A binder for this site on a PqqD family protein faces a mixed chemical problem: nonpolar side chains on helices and strands lie among acidic and basic ones, so covering the former must not leave the latter buried without partners. The binder here is a nanobody, numbered sequentially along its chain. All structures and binding effects below are computed, and none has been measured.

Target sequence: MVERSVGPSATVVRNDEVLAAVVDGELVLMSVEQGLYFGLDPIGADIWRRMETAVRVSDLCACLVADYDGDPMQIERDVLDLLGRMADRKLVSVTE

Starting nanobody: QVQLVESGGGLVQPGGSLRLSCVDSRSILGLYAMNWYRQAPGKERELVAALLGNSIPEYADSVKGRFTISRDNAKNTVYLQMRDLKPEDTAVYYCNLALEIGDDDGPWGQGTQVTVSS

The predicted pose of the binder on its target:
């Protein structure tokens, strides 16, 4: 049940009220409001870092395609899916 | 496009052991919580075990001490080691990779059947 759709023309920025900690070399996010913990792998943590300031989704995808091995179309789909899940949990703000 | 493949199920006698595997073929994971659920016939899907990252496991009370969750990041594989199996553990077991423990928001694979019967 996806409440939001995040497309390539959107702009995203991480929610700076979400707490972040590194646990055993991995990024764990905590929403005090929701009482939930979220885990990001190293690539997810890289994406989180790149959203410290607002970034267009298409630009973010282009950077990741350039930086990581894999099928560019699959990378884009995976990033859009991740961003949608993050938006649903109020971890990022989306501006159309 | 996300393909979670569960395997390792089977028929065992009470007291037996099985190890379930969950493999994810995504290029960009991003997600670091792995949840194992099970669903017996006529019952709702229930969380059995979860792992946030490599080091923060949670277990349902009914499986504590008998089940162990672990992860091999190099193989994009999460394991559920089940020991001292009981008839009430009979179910289809599903894995899901998510942002948080207990997220049941798909995608779901076909699951792997575990049957415990004498």
């Amino acid at each position: 049940m996806v409440e939001r759709s995040v497309g390539p023309s959107a702009t995203v920025v991480r929610n700076d009220e979400v707490l972040a900690a590194v646990v055993d070399g991995e990024l764990v996010l905590m929403s005090v409001e929701q009482g939930l913990y979220f885990g990001l792998d190293p690539i997810g943590a890289d994406i989180w870092r790149r959203m410290e300031t607002a970034v267009r989704v298409s630009d973010l995808c282009a950077c990741l395609v350039a930086d990581y091995d894999g099928d560019p179309m699959q990378i884009e789909r995976d990033v859009l899916d991740l961003l949608g899940r993050m938006a649903d949990r109020k971890l990022v703000s989306v501006t159309e | 496009q996300v393909q979670l493949v569960e395997s390792g199920g089977g028929l065992v006698q009470p007291g037996g052991s099985l190890r379930l595997s969950c493999v994810d073929s995504r290029s960009i994971l991003g997600l670091y919580a792995m949840n194992w659920y099970r669903q017996a016939p006529g019952k709702e899907r229930e969380l059995v075990a979860a792992l946030l990252g490599n080091s923060i496991p949670e277990y349902a009370d009914s499986v504590k001490g008998r089940f162990t969750i672990s992860r091999d990041n190099a193989k994009n594989t999460v394991y559920l080691q089940m020991r001292d199996l009981k008839p009430e553990d009979t179910a289809v077991y599903y894995c899901n990779l998510a942002l948080e423990i207990g997220d049941d928001d798909g995608p779901w694979g076909q699951g792997t059947q575990v049957t415990v019967s004498s």

Each step alters the running best, initially this nanobody, and its changes are dropped unless noted. Changed residues always belong to the binder.

## Step 1

In CDR3, Leu99 touches target Arg85 and Met86 and bonds backbone to backbone with Gly39. Glu100 meets target Phe38 and pairs with Arg89. What do Leu99Gln and Glu100Asp do?

Result: Predicted affinity decreases sharply, and no reliable pose emerges. Glutamine may be too polar for leucine's place, though the shorter acid could also contribute.

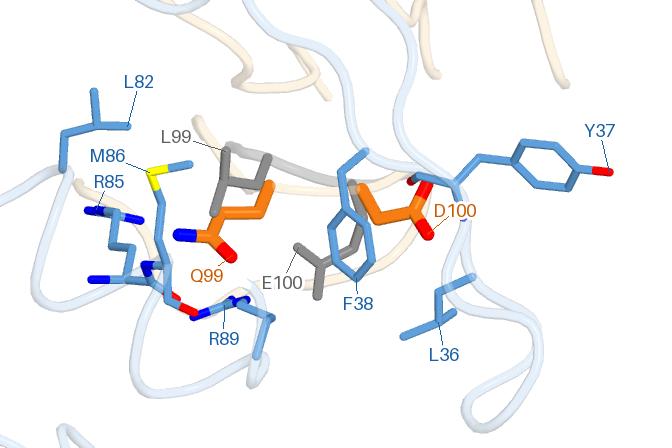
Leu99Gln and Glu100Asp overlaid on the earlier pose near target Phe38, Met86 and Arg89, with old side chains gray, new ones orange and target residues blue. Dashes in these pictures mark polar contacts in a single prediction; the text goes by what most predictions agree on, which may be fewer bonds.

## Step 2

Leu29 in CDR1 grazes target Asp41, while Glu100 pairs with target Arg89. How do Leu29Trp and Glu100Arg fare?

Result: The pair is predicted to be tolerated, without clear gain. Tryptophan reaches target Ile43, Ile47, Tyr68 and Val79, among others. Arginine lies against target Leu36 and Phe38 but near positive Arg89, so added burial and repulsion may cancel.

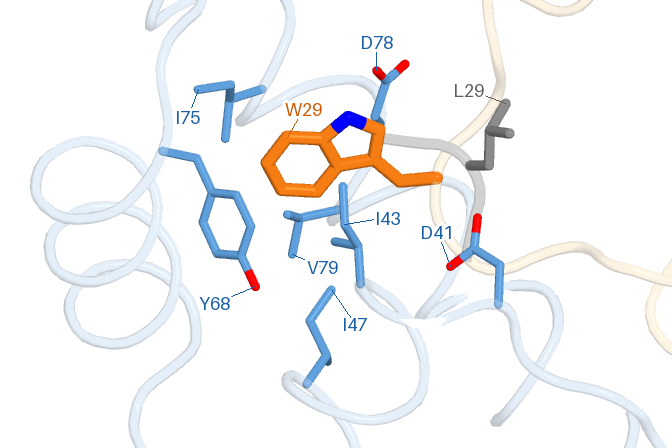
Leu29Trp among target Ile43, Ile47, Tyr68 and Val79.

## Step 3

The backbone of Gly30 in CDR1 hydrogen-bonds to target Asp41, and Gly53 in CDR2 skims target Glu26. What follows from Gly30Asp and Gly53Ser?

Result: Predicted binding is much weaker, with the placement uncertain. Either side chain could restrict its loop, and Asp30 may repel target Asp41.

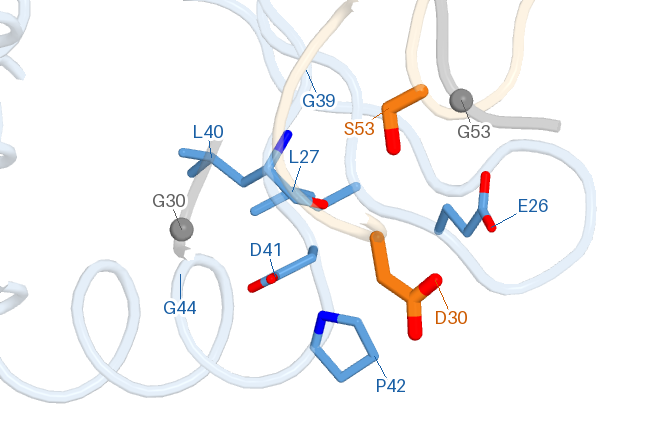
Gly30Asp and Gly53Ser overlaid on the earlier pose beside target Glu26 and Asp41.

## Step 4

Arg26 in CDR1 pairs with target Asp81, Leu52 in CDR2 covers target Tyr37 through Gly39, and Ile101 in CDR3 brushes target Tyr37. What about Arg26Tyr, Leu52Thr and Ile101Val?

Result: The trio is predicted to be severely damaging, and the model cannot settle on a complex. Removing a salt bridge and shrinking a nonpolar contact are both plausible causes.

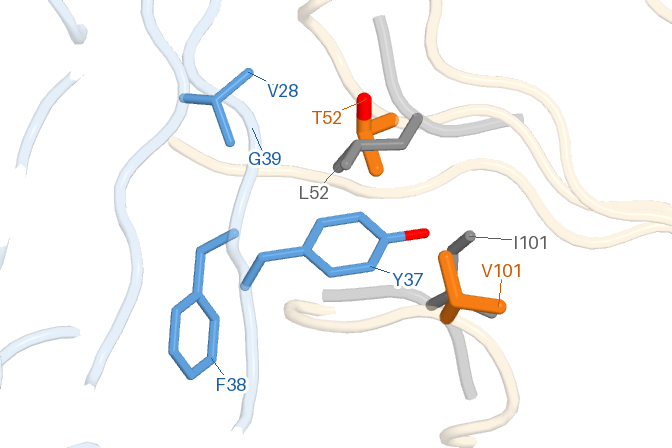
Leu52Thr and Ile101Val near target Tyr37 and Phe38.

## Step 5

Tyr32 in CDR1 hydrogen-bonds to target Glu26 and covers Gly39 through Asp41. Glu100 pairs with target Arg89, and Ile101 is peripheral. How do Tyr32Val, Glu100Leu and Ile101Phe compare?

Result: The modelled interaction gets far weaker and has no dependable geometry. Nonpolar replacements at 32 and 100 may leave polar target groups unpartnered.

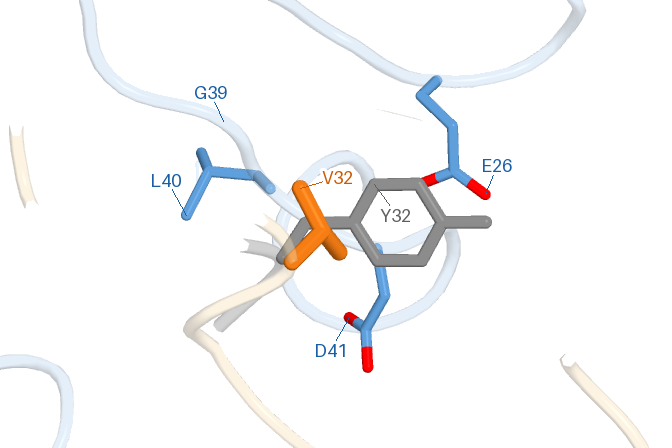
Tyr32Val beside target Glu26, Gly39, Leu40 and Asp41.

## Step 6

In CDR3, Glu100 pairs with target Arg89, Asp105 grazes target Arg85 and Arg89, and Gly106's backbone bonds to target Arg85. What do Glu100Met, Asp105Glu and Gly106Gln bring?

Result: They are predicted to weaken binding greatly, leaving no convincing pose. The lost charge pair or a less flexible loop might be responsible.

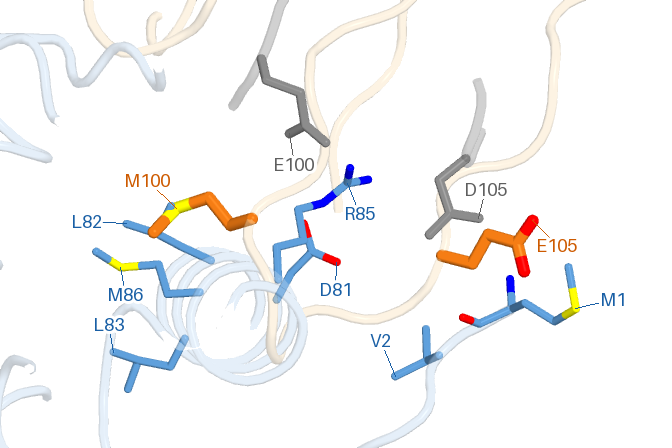
Glu100Met and Asp105Glu overlaid on the earlier pose, with target Asp81, Arg85 and Met86.

## Step 7

Gly30 bonds to target Asp41, Asn54 in CDR2 bonds to target Glu26, and Leu97 in CDR3 skims target Arg85. What happens with Gly30Gln, Asn54Arg and Leu97Ile?

Result: Predicted affinity decreases, and the arrangement is unresolved. Longer side chains at 30 and 54 may disturb close hydrogen bonds.

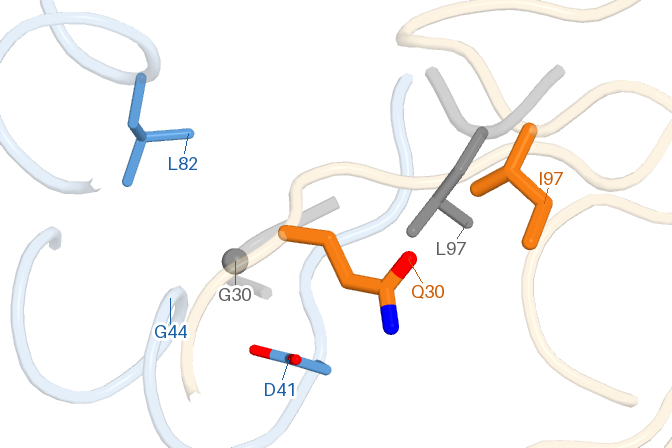
Gly30Gln and Leu97Ile with target Asp41, Gly44 and Leu82.

## Step 8

Tyr32 bonds to target Glu26, Glu100 meets target Phe38 and Arg89, and Ile101 brushes target Tyr37. What is the effect of Tyr32Ser, Glu100Arg and Ile101Pro?

Result: Predicted binding is much stronger, and all three changes enter the running best. Ser32 hydrogen-bonds to the backbone of target Gly39 and Leu40. Arg100 rests on target Leu36 and Phe38 and bonds to Tyr37's backbone, while Pro101 makes no lasting contact. In CDR2, Ser55 gains a bond to target Asp24 as Leu52 and Asn54 lose some contacts. Better pairing with the target's backbone may explain the gain, but no single change can be credited.

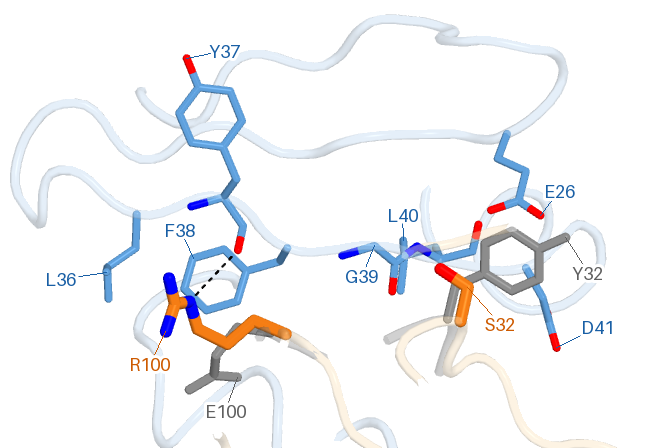
Tyr32Ser and Glu100Arg along target Leu36 through Asp41.

## Step 9

In CDR1, Ile28 contacts target Ile43, Ile75 and Asp78, and Leu31 contacts target Leu82 and Arg85. Asp105 has no stable partner. How do Ile28Arg, Leu31Arg and Asp105Glu fare?

Result: Predicted affinity decreases steeply, with no trustworthy pose. Charges probably suit these largely nonpolar contacts poorly.

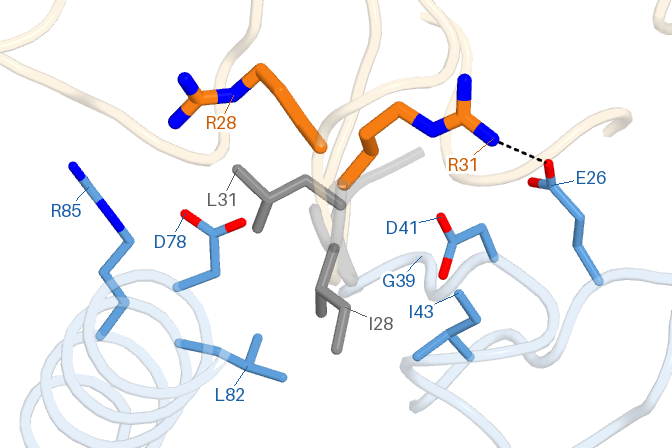
Ile28Arg and Leu31Arg near target Ile43, Asp78, Leu82 and Arg85.

## Step 10

Leu31 sits against target Leu82 and Arg85, and Pro107 in CDR3 just reaches that arginine. What do Leu31Arg and Pro107Gly do?

Result: The pair is predicted to be very damaging, and its placement is unclear. Both variants carrying Arg31 lose, suggesting repulsion from target Arg85, though neither isolates it.

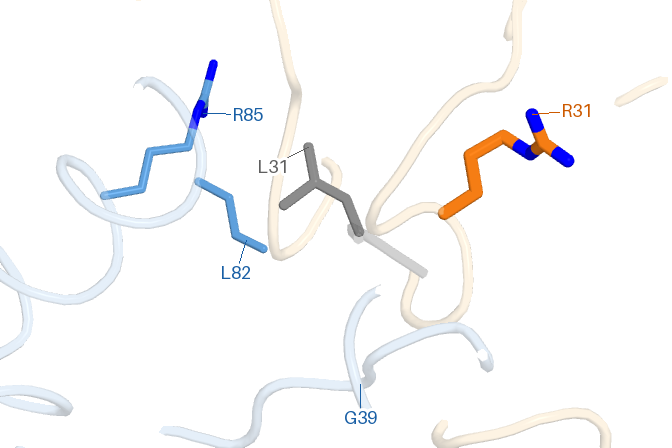
Leu31Arg beside target Leu82 and Arg85.

## Step 11

Gly30 bonds through its backbone to target Asp41, and Asp105 lacks a steady contact. What follows from Gly30Thr and Asp105Gly?

Result: The modelled interaction gets weaker. Thr30 touches target Gly44 and Leu82 but keeps only the backbone-to-backbone bond with Asp41. Gly105 bonds to target Arg85, while binder Arg26 loses target Asp81. A side chain at 30 may displace CDR1.

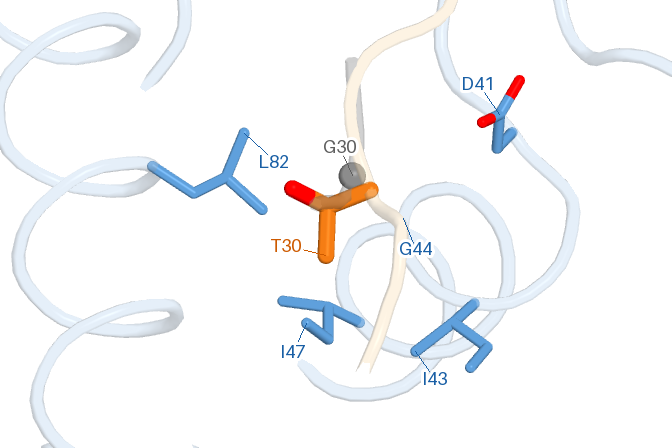
Gly30Thr near target Asp41, Gly44 and Leu82.

## Step 12

Ser27 in CDR1 grazes target Ile43 and Asp78, Gly53 skims target Glu26, and Arg100 engages target Leu36 through Phe38. What about Ser27Arg, Gly53Arg and Arg100Ile?

Result: Predicted binding is far weaker, and no clear complex forms in the model. Isoleucine's side chain cannot hydrogen-bond, and the new arginines may crowd their loops.

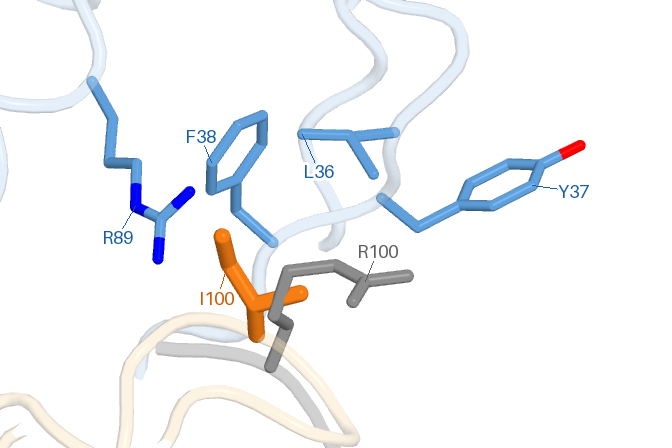
Arg100Ile beside target Leu36, Tyr37, Phe38 and Arg89.

## Step 13

Ile28 lies on target Ile43, Ile75 and Asp78, Gly53 is near target Glu26, and Arg100 bonds to target Tyr37. How do Ile28Tyr, Gly53Pro and Arg100Lys compare?

Result: They are predicted to weaken binding markedly, with the pose in doubt. Keeping the positive charge at 100 does not save this combination, in which tyrosine's bulk or proline's rigidity could also matter.

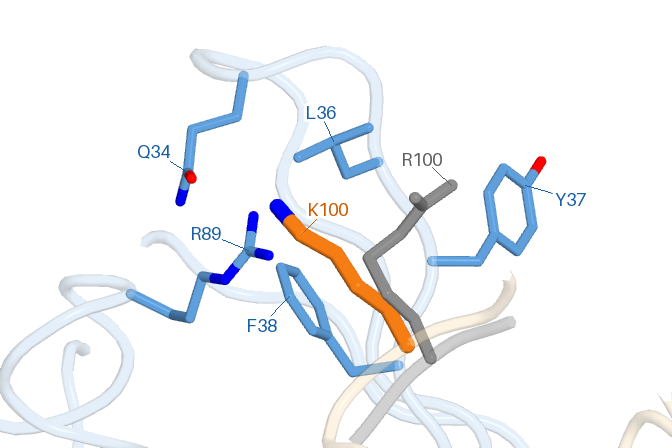
Arg100Lys overlaid on the earlier pose near target Leu36, Tyr37 and Phe38.

## Step 14

Ser32 bonds to the backbone of target Gly39 and Leu40, while Asp105 and Pro107 scarcely engage the target. What do Ser32Leu, Asp105Ser and Pro107Tyr bring?

Result: Predicted affinity decreases greatly, and no credible pose is found. Leucine, like valine earlier, lacks the hydroxyl that serine and tyrosine offer, which may be the cause.

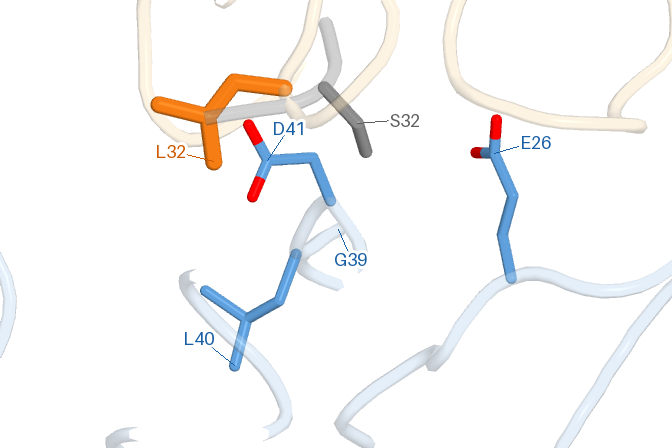
Ser32Leu overlaid on the earlier pose beside target Gly39, Leu40 and Asp41.

## Step 15

Gly30 bonds to target Asp41, Leu97 brushes target Arg85, and Arg100 engages target Leu36 through Phe38. What happens with Gly30Phe, Leu97Met and Arg100Asp?

Result: The modelled interaction gets much weaker. Phe30 keeps the bonds to target Asp41 and reaches Ile43, Ile47, Val79 and Leu82, while Met97 stays peripheral. Asp100 pairs with target Arg89 but gives up Leu36 and Tyr37. Binder Arg26, Ile28 and Leu31 each lose a contact, so the ring may gain burial by unseating its neighbours.

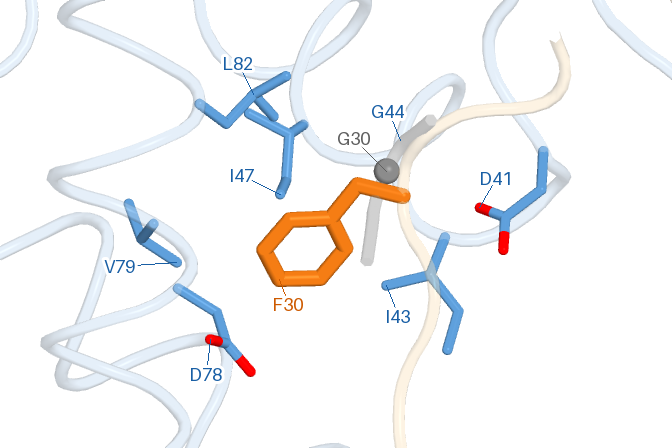
Gly30Phe among target Asp41, Ile43, Ile47, Val79 and Leu82.

## Step 16

Gly30 bonds to target Asp41. Leu99 bonds to target Gly39 and contacts Phe38, Arg85, Met86 and Arg89, and Gly106 skims target Arg85. How do Gly30Thr, Leu99Met and Gly106Arg fare?

Result: Predicted binding is substantially weaker. Met99 adds target Leu40 and Leu91, but Thr30 again drops a bond to target Asp41, and Arg106 approaches target Arg85. Binder Arg26 and Ser55 lose their polar links. Repulsion and a shifted CDR1 probably outweigh the extra packing.

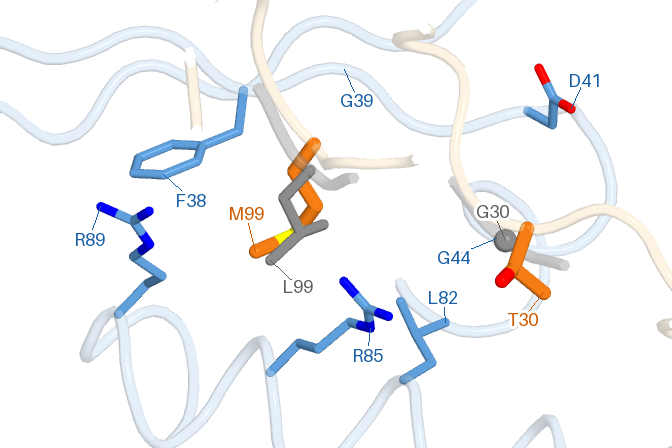
Leu99Met and Gly30Thr with target Phe38, Asp41 and Arg85.

## Step 17

Ser27 grazes target Ile43 and Asp78, and Leu31 rests on target Leu82 and Arg85. What is the effect of Ser27Ala and Leu31Val?

Result: Predicted affinity increases, and both changes join the running best. Ala27's backbone bonds to target Asp78, while Val31 only lightly touches target Gly39 through Asp41, Leu82 and Arg85. Smaller side chains may let CDR1 settle better, though their separate contributions are unknown.

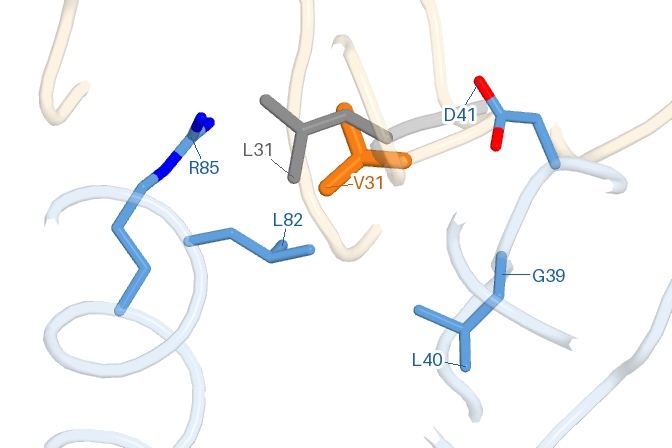
Leu31Val near target Gly39, Asp41, Leu82 and Arg85.

## What this target wants

The best design overall carries Ser27Ala, Leu31Val, Tyr32Ser, Glu100Arg and Ile101Pro. Its predicted binding is far stronger than the starting nanobody's, with moderate confidence in the interface.

Final nanobody: QVQLVESGGGLVQPGGSLRLSCVDSRAILGVSAMNWYRQAPGKERELVAALLGNSIPEYADSVKGRFTISRDNAKNTVYLQMRDLKPEDTAVYYCNLALRPGDDDGPWGQGTQVTVSS

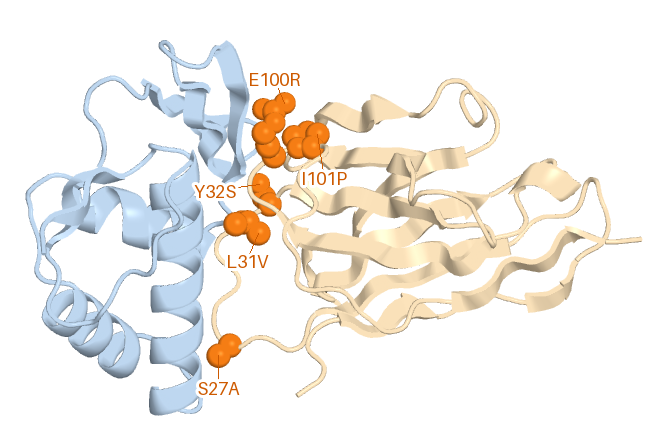
The final complex, with the target pale blue, the binder pale orange and side chains differing from the start as orange spheres.

The predictions favor backbone hydrogen bonds supported by modest nonpolar packing, although grouped changes leave individual preferences tentative. In CDR1, they favor Ala27's backbone at target Asp78, Ile28 against target Ile43, Tyr68, Ile75 and Val79, and glycine at 30 beside target Asp41. Position 31 suits a compact nonpolar residue, and 32 a small hydroxyl side chain beside target Gly39 and Leu40.

In CDR3, they favor Leu99 bonding to target Gly39 and touching Met86 and Leu91, Arg100 lying across target Leu36 and Phe38 despite nearby Arg89, and Asp103 pairing with that target arginine. Binder Leu52 adds packing on target Phe38, and framework Arg71 pairs with target Glu26.

They disfavor side chains at 30, arginine at 31 or 106 near target Arg85, and purely nonpolar residues at 32 or 100. Extra contact area alone does not bring stronger predicted binding.